# Redesigning a minibinder against a Clostridium immunity protein

The target is an Immunity protein 30 domain-containing protein from Clostridium.

Target sequence: MTDYANLANTEVDKLLKGEIKDMYGKYIEEIICELLIWALHSNKKANEFFINILDDSELLELLFYILLDESEDYSNDARIAAAHYIGKFDEDLLKKHKDEILYALTYEIHALHPFVNQKRPSWLNEK

Starting binder: MDLYEALEILEEIVKVAKKNGISLNRLISVIMQINFMDEEEIEEMIEFVAEEHEFSEEDREFFREKLFEFKEGKDLFFENGIELSDLIKEIYNQ

Modelled complex:
């Protein structure tokens, strides 16, 4: 295992052992962004974190916030990972966010939308 | 595979993608997402992208082969502190 892989697992363990939610029970944005970046960089623990909570509507809303925020506060890596996990969420939850998905499709960085590289579900085309 | 071999493969991917009209942002997404995917998911992605951009059969097979080869070396960039998405942008804009 490389020094980089050991560092990655150490950093992800710290994130997962720490407080992921604030005193109000809301996901801490900075922690989620760091986990997204590590997941994109092939860290299995970070990936496991997300795939085990793909029914959490608060996480989904935060992922859309990260994806669609046009400020430079979020790295492209975090946005790419957000788009990936959004696309794997429960369909009934995703339908509630149809307008946000359609907006992501027309955004100038459209390659970061949840379904960019796969056949899009038919319900996105229904008006 | 070493880093220079991985870079050569990446350059070939970018070249065939640009030839076929794949945008920079789509190409970054394709390359970065392959570690999230099993082999079947990668095949489905390649088929979708190649069909949408009307790849010749020759270019589709080349793109496919290079992407699977690159997947084996993708982590070498992270291990060497290289921001892969930035590198893709640099190569694409040459």
């Amino acid at each position: 295992m490389t020094d980089y892989a050991n560092l990655a697992n150490t950093e992800v363990d710290k994130l997962l052992k720490g407080e992921i939610k604030d005193m109000y029970g809301k996901y801490i944005e900075e922690i989620i962004c760091e986990l997204l970046i590590w997941a994109l960089h092939s860290n299995k623990k970070a990936n496991e974190f997300f795939i085990n909570i793909l029914d959490d509507s608060e996480l989904l809303e935060l992922l859309f916030y990260i994806l669609l925020d046009e400020s430079e506060d979020y790295s492209n890596d975090a946005r790419i990972a957000a788009a990936h996990y959004i696309g794997k969420f429960d369909e009934d939850l995703l339908k509630k966010h149809k307008d946000e998905i359609l907006y992501a499709l027309t955004y100038e960085i459209h390659a970061l939308h949840p379904f960019v590289n796969q056949k899009r579900p038919s319900w996105l085309n229904e008006k | 595979m070493d880093l220079y071999e991985a870079l050569e493969i990446l350059e070939e991917i970018v070249k065939v993608a640009k030839k076929n009209g794949i945008s920079l942002n789509r190409l970054i997404s394709v390359i970065m997402q392959i570690n999230f995917m099993d082999e079947e998911e990668i095949e489905e992605m390649i088929e979708f992208v190649a069909e949408e951009h009307e790849f010749s059969e020759e270019d589709r097979e080349f793109f496919r082969e290079k992407l699977f080869e690159f997947k084996e070396g993708k982590d070498l960039f992270f291990e060497n502190g290289i921001e892969l998405s930035d590198l893709i942008k640099e190569i694409y804009n040459q």

Every structure here is a prediction, and the binding outcomes are computed from those structures rather than measured.

## Ser29→Trp/Phe36→Trp/Asp75→Ser

In the binder's second helix, Ser29 hydrogen-bonds to target Asn117, and Phe36 sits against target Ala39, Leu40, Ala81, His84 and Tyr85. Asp75, in helix 4, grazes target Ser42. Changing all three impairs predicted binding. Trp29 trades the hydrogen bond for packing, Trp36 keeps the same neighbours, and Ser75 has no stable partner. Two indoles may be too bulky, though no single change can be blamed.

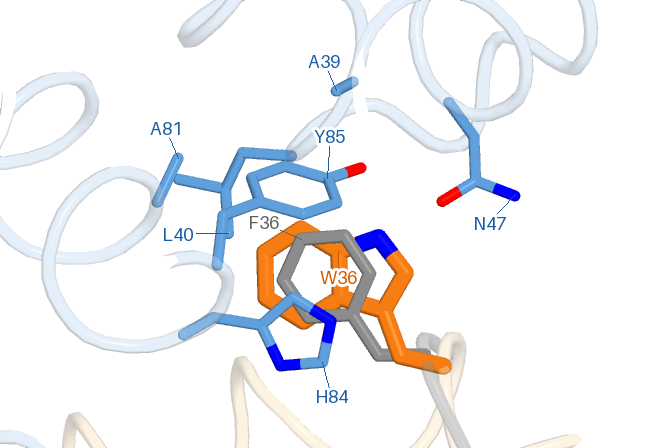
Phe36→Trp near target Leu40, His84 and Tyr85, with the old side chain gray, the new one orange and target residues blue. Throughout, dashed lines are the polar contacts of just the one model drawn; the text goes by what most predictions agree on, which may be fewer bonds.

## Asp75→Met

This mutant replaces only the aspartate that skims target Ser42. It does essentially nothing to computed binding. Met75 reaches target Tyr4, apparently without benefit, and the starting design remains the current lead.

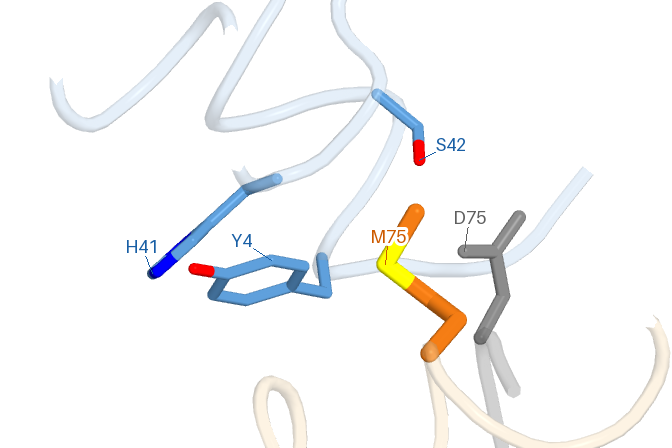
Asp75→Met with target Tyr4, His41 and Ser42.

## Asn25→Asp

Binder Asn25, in helix 2, rests against target Ile109 and Ala111. With aspartate there, predicted binding holds steady. Only the Ala111 contact survives, so touching Ile109 seems dispensable. The change is not kept.

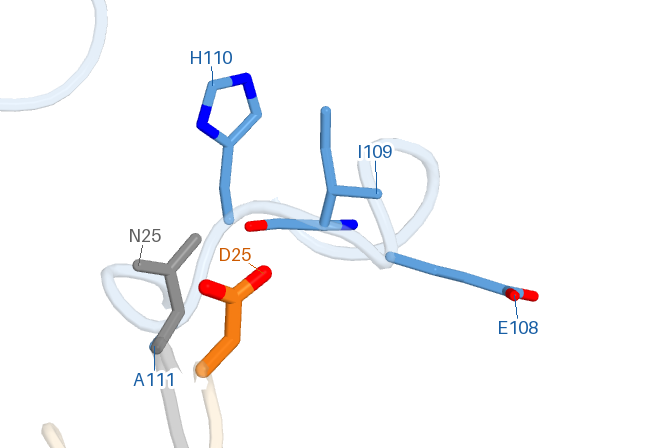
Asn25→Asp beside target Ile109 and Ala111.

## Phe36→Asn/Phe48→Pro/Val49→Glu

Besides Phe36 in its largely hydrophobic pocket, this alters two residues of binder helix 3: Phe48, against target Asn117 and Gln118, and Val49, just reaching Asn117. Predicted binding falls sharply. No reliable placement of the binder emerges; losing three hydrophobic side chains and putting proline in a helix could all contribute.

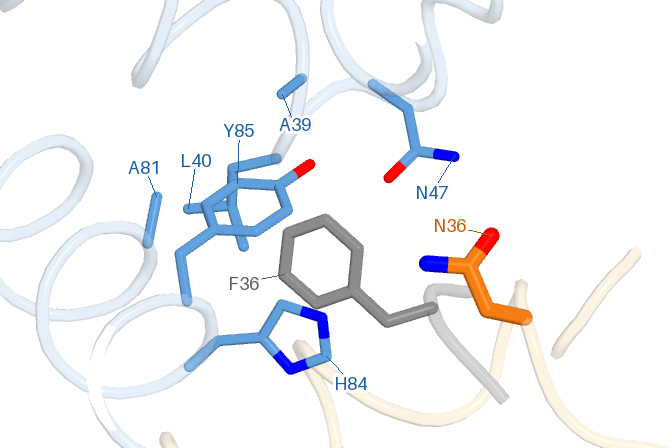
Phe36→Asn, overlaid on the earlier pose, near target Leu40, His84 and Tyr85.

## Phe78→Leu

In binder helix 4, Phe78 leans on target Tyr4 and His41. Leucine has no net effect on predicted binding. It retains only Tyr4, suggesting the ring is optional, but the lead keeps Phe78.

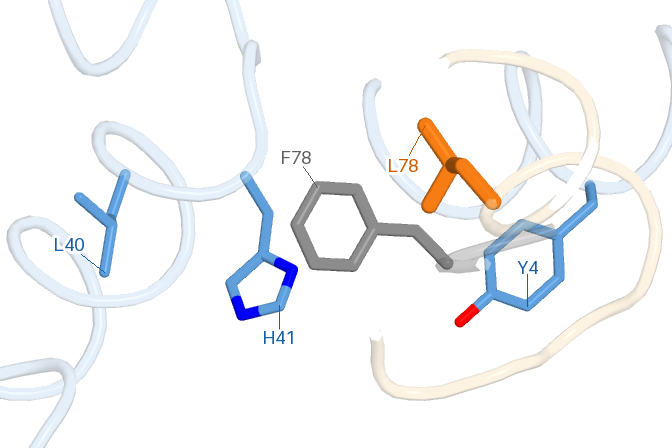
Phe78→Leu with target Tyr4, Leu40 and His41.

## Phe36→Leu

Here the only change is the binder residue bordered by target Ala39, Leu40, Ala81, His84 and Tyr85. The mutant improves computed binding and becomes the current lead.

Leu36 touches the same five residues. Binder Met32 loses target Leu40, but binder Gln33 and Lys74 gain hydrogen bonds to the backbone of target Ile80 and Leu40, respectively. The smaller side chain probably fills the pocket while letting its neighbours settle closer.

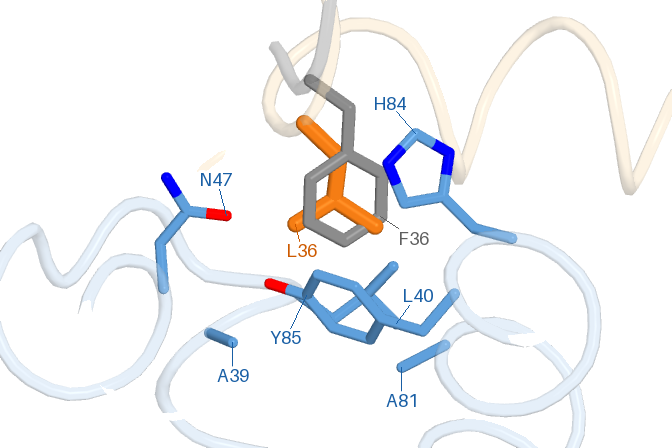
Phe36→Leu among target Ala39, Leu40, Ala81, His84 and Tyr85.

## Glu79→Ile

Binder Glu79, in helix 4, lies against target Tyr4. With isoleucine, predicted binding holds steady. Tyr4 remains the partner and binder Met32 regains target Leu40, but added hydrophobicity seems to buy nothing. Glu79 stays.

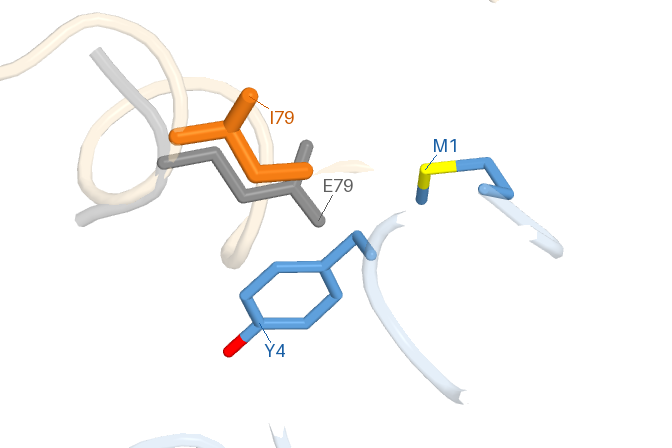
Glu79→Ile beside target Met1 and Tyr4.

## Met45→Asn

Met45, in binder helix 3, contacts target Asn117. With asparagine in place, predicted binding rises, making this the current lead. Asn45 keeps the contact, and binder Arg26 now also meets Asn117, hydrogen-bonding through its own backbone. A shorter, polar neighbour plausibly leaves that target amide room to find partners.

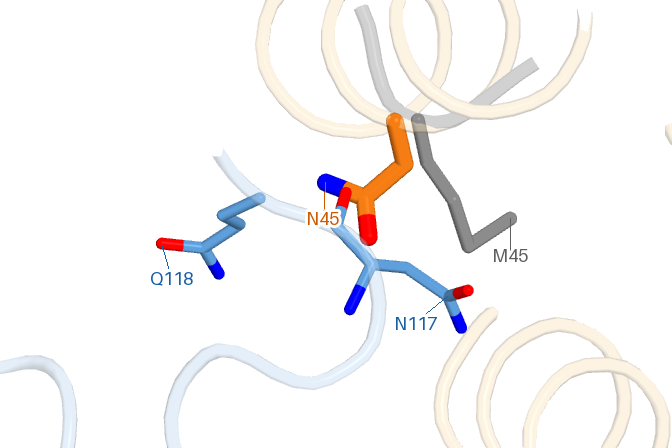
Met45→Asn with target Asn117 and Gln118.

## Val30→Gly/Leu36→Tyr/Asp86→Gln

Binder Val30 and Asp86 only brush target Asn117 and Asn76, respectively, while Leu36 nestles against target Ala39, Leu40 and His84. A large loss of predicted binding follows. Tyr36 hydrogen-bonds to the target backbone at Ala39 and Leu40, yet binder Gln33 loses its bond to target Ile80. Crowding by tyrosine or helix loosening by glycine could be responsible.

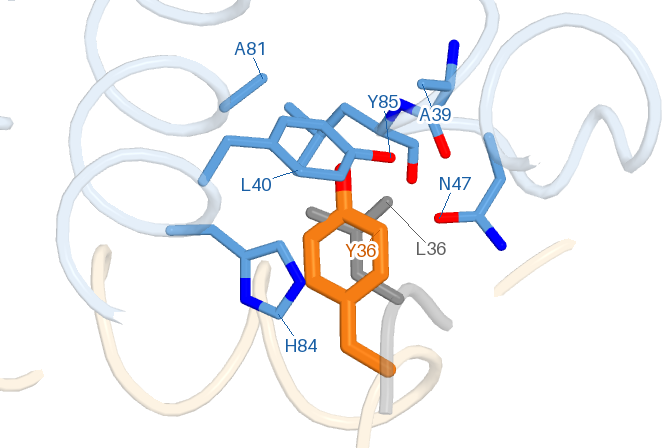
Leu36→Tyr near target Ala39, Leu40 and His84.

## Leu36→Phe/Asn45→Phe/Phe70→Leu

This changes the binder's pocket leucine, the asparagine beside target Asn117, and Phe70, which has no lasting target contact. Computed binding is greatly reduced. Both new rings touch the target, but the hydrogen bonds from binder Gln33 to target Ile80 and binder Arg26 to Asn117 vanish. Bulk at 36 and 45 may undo the earlier gains.

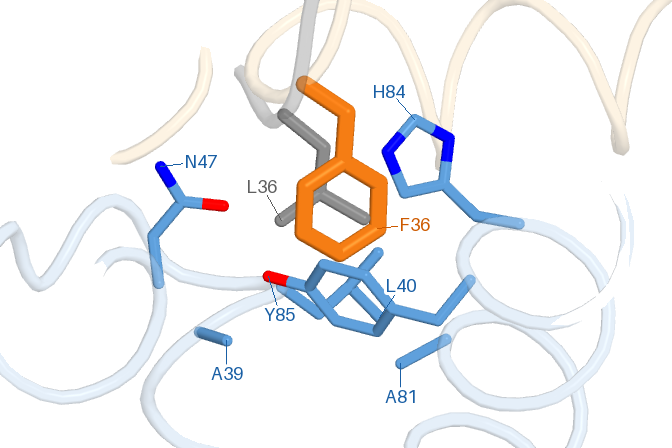
Leu36→Phe near target Leu40, Ala81, His84 and Tyr85.

## Glu41→Lys/Glu79→Asp/Glu83→Asp

Binder Glu41, in helix 3, forms a salt bridge with target Lys88; Glu79 touches target Tyr4, and Glu83 sits near the like-charged target Asp77. Predicted binding drops. Lys41 hydrogen-bonds to target Gln118 instead, both aspartates keep their neighbours, and binder Arg26 releases target Asn117. The broken salt bridge is a likely, though unisolated, cause.

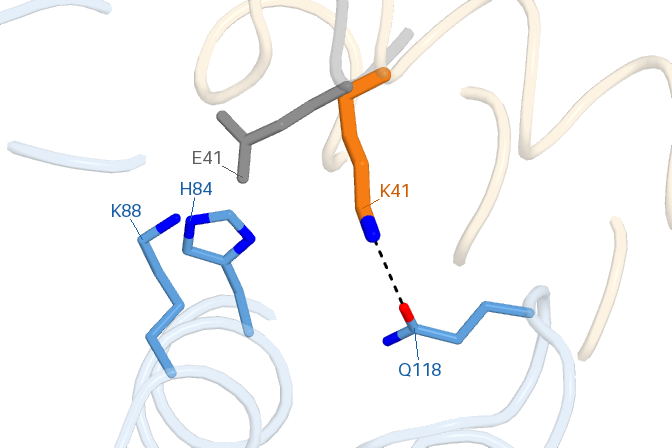
Glu41→Lys with target His84, Lys88 and Gln118.

## Asn35→Ser

Asn35, in binder helix 2, hydrogen-bonds to target Ser42. With serine in place, predicted binding stays level. Ser35 bonds to the backbone of target Leu40, apparently an even trade. The lead retains Asn35.

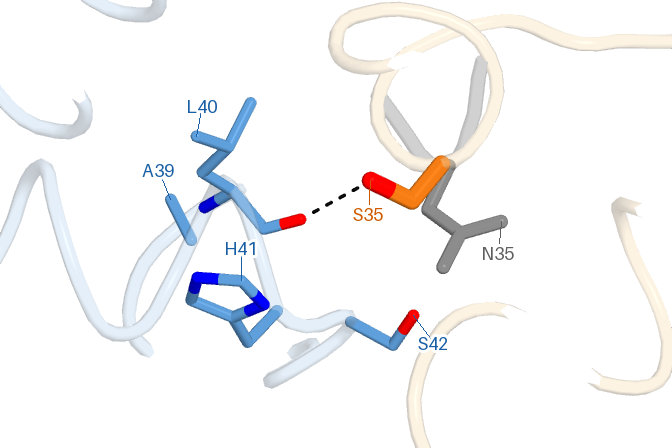
Asn35→Ser near target Leu40 and Ser42.

## Asn25→Asp/Val30→Leu/Met37→Lys

Binder Asn25 touches target Ala111, while Val30 and the loop residue Met37 fall at the fringes of target Asn117 and His84, respectively. Together the changes enhance predicted binding, and all three enter the current lead.

Leu30 now presses on Asn117, Lys37 lies along His84, and binder Asn45 gains a hydrogen bond to the Asn117 backbone, although binder Arg26 loses one to target Val116. Asp25 still touches Ala111 and was neutral alone in the starting design, hinting that the other two matter more.

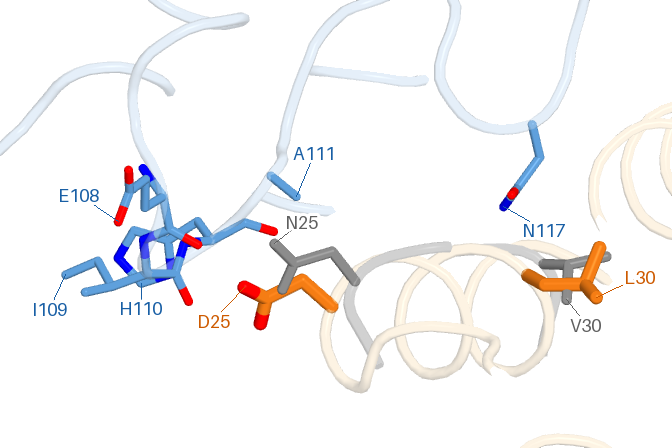
Asn25→Asp and Val30→Leu with target Ile109, Ala111 and Asn117.

## Asp25→Asn/Leu36→Glu/Phe48→Ile

Binder Asp25 meets target Ala111, Leu36 occupies the pocket, and Phe48 covers target Asn117, Gln118 and Lys119. The mutant greatly reduces computed binding. The binder shifts: Asn25 finds new partners and Ile48 keeps its old ones, but Glu36 only hydrogen-bonds to target His84, and binder Met32 and Gln33 leave target Ile80. A carboxylate probably suits this hydrophobic pocket poorly.

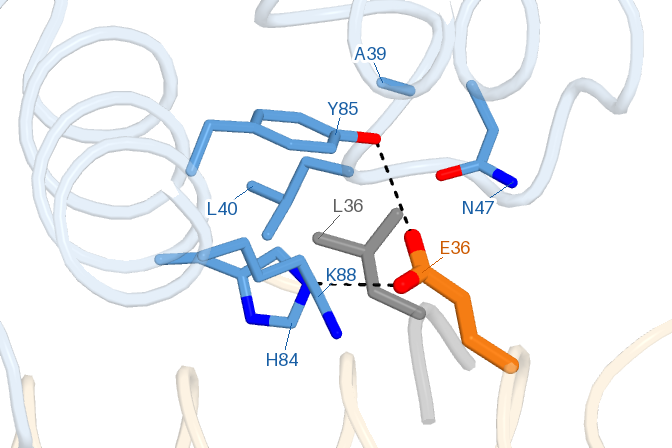
Leu36→Glu near target Ala39, Leu40 and His84.

## Phe78→Leu

In the current lead, binder Phe78 contacts target Tyr4, Ile37, Trp38 and His41. With leucine, predicted binding holds steady. Leu78 keeps just Tyr4 and His41, so the ring's extra contacts seem to add little. Phe78 stays.

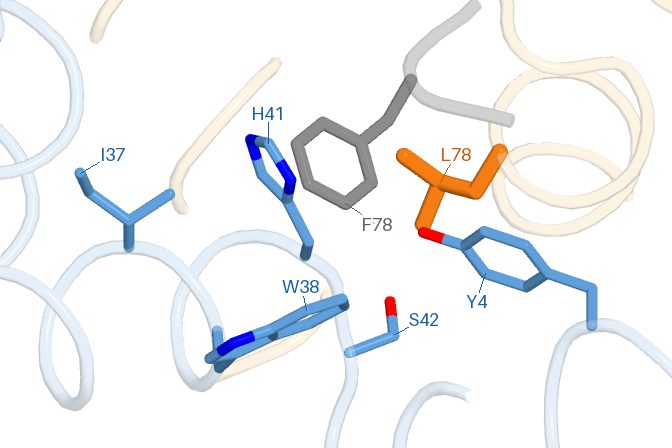
Phe78→Leu with target Tyr4, Ile37, Trp38 and His41.

## Met32→Trp

Met32, in binder helix 2, rests on target Ile80. With tryptophan in place, predicted binding falls steeply. The indole also reaches target Leu40, His41 and Asp77, but binder Asp25, Gln33 and Lys74 each lose an interaction, including Lys74's hydrogen bond to Leu40. The rigid ring probably wedges the surfaces apart.

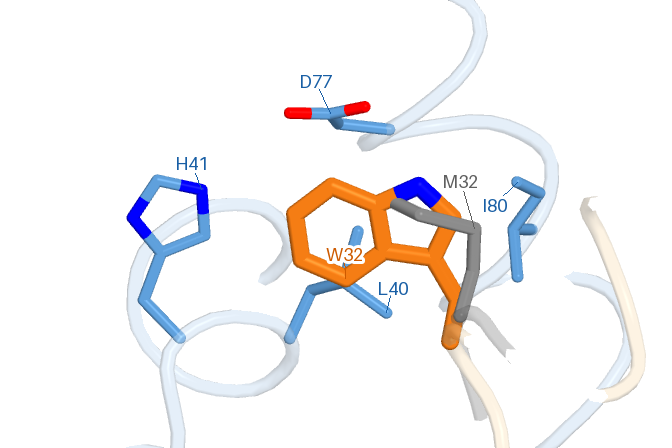
Met32→Trp among target Leu40, His41, Asp77 and Ile80.

## Leu36→Met/Asn45→Ile/Val49→Asp

Along with the pocket leucine, this replaces binder Asn45 and Val49, both against target Asn117. Predicted binding is severely impaired. Met36 stays in the pocket, but Ile45 lacks asparagine's hydrogen bond, Asp49 disengages, and binder Arg26 and Phe48 lose their hold on Asn117. Disruption around that target loop seems the likeliest explanation.

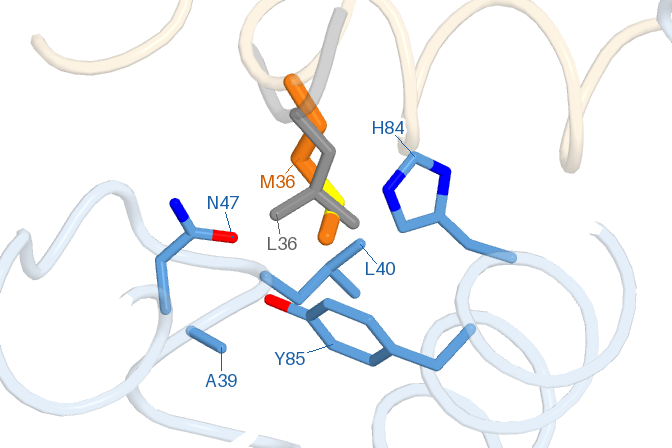
Leu36→Met near target Leu40, His84 and Tyr85.

## Asn35→Leu/Asp75→Gln/Glu79→Tyr

Binder Asn35 and Asp75 both hydrogen-bond to target Ser42, and Glu79 touches target Tyr4. The mutant reduces computed binding. Both Ser42 bonds become simple contacts, though Gln75 bonds to the target His41 backbone. Tyr79 meets Tyr4 while binder Phe78 loses it. Leaving Ser42 without either polar partner may be the cost.

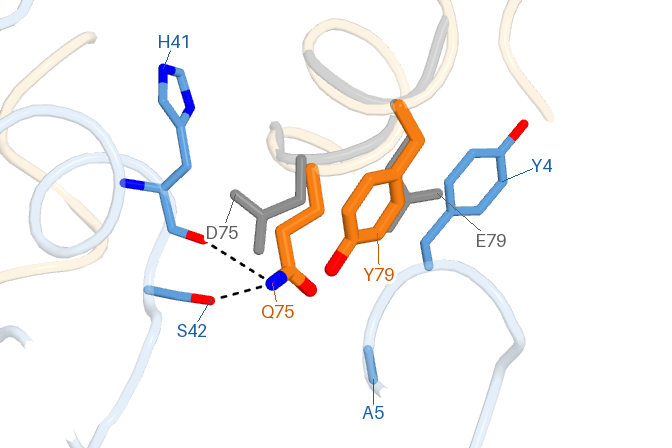
Glu79→Tyr and Asp75→Gln with target Tyr4, His41 and Ser42.

## Asp25→Asn/Met32→Tyr/Asn45→Phe

Binder Asp25 touches target Ala111, Met32 touches target Ile80, and Asn45 hydrogen-bonds to the target Asn117 backbone. Predicted binding drops sharply. Asn25 keeps its contact and Tyr32 spreads onto target Leu40 and Asp77, but the bonds from binder residues 26 and 45 to Asn117 disappear. Either ring may be too large.

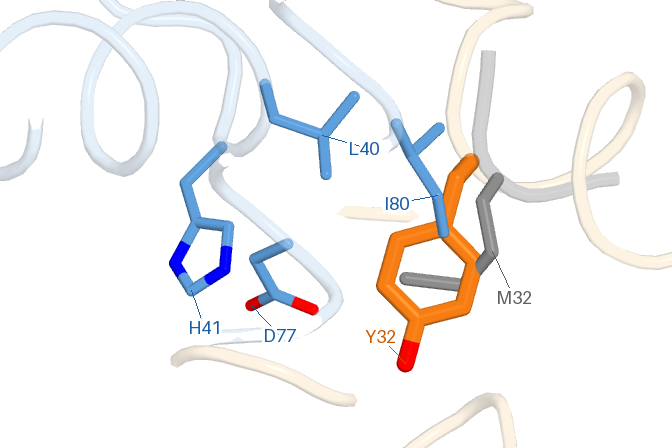
Met32→Tyr among target Leu40, His41, Asp77 and Ile80.

## What the target wants

The best design carries Asn25→Asp/Val30→Leu/Phe36→Leu/Met37→Lys/Met45→Asn. It is predicted to bind far better than the start, with a confidently modelled interface.

Final binder: MDLYEALEILEEIVKVAKKNGISLDRLISLIMQINLKDEEEIEENIEFVAEEHEFSEEDREFFREKLFEFKEGKDLFFENGIELSDLIKEIYNQ

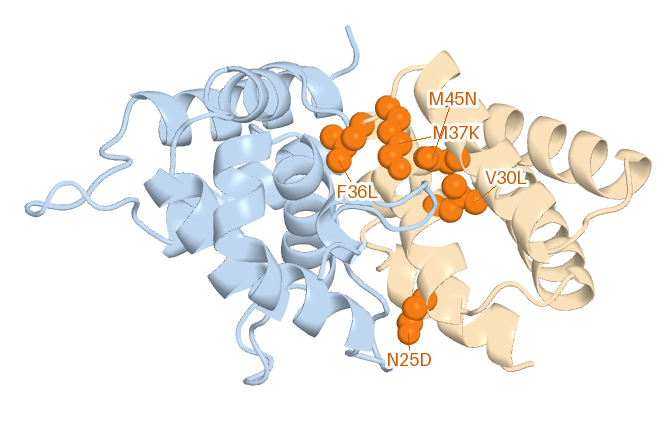
The final complex, with the target pale blue, the binder pale orange and side chains differing from the start as orange spheres.

The predictions favor a compact hydrophobic residue, leucine, at binder position 36, against target Ala39, Leu40 and His84. Beside it, flexible Met32 and hydrogen-bonding Gln33 engage target Ile80. Around target Asn117, they favor small, polar Asn45, the Arg26 backbone hydrogen bond, and a hydrophobic surround of binder Leu30, Phe48 and Val49. On weaker evidence, they support keeping binder Glu41 opposite target Lys88, Lys37 along target His84, and polar residues at 35 and 75 near target Ser42. Binder positions 25, 78 and 79 tolerate the single substitutions tried.

The clearest thing to avoid is tryptophan at binder position 32, which touches more of the target yet is predicted to bind much worse. Aromatic or polar replacements at 36, bulky hydrophobic residues at 45 and acids at 49 also look unfavorable, although those mutants all carry other changes.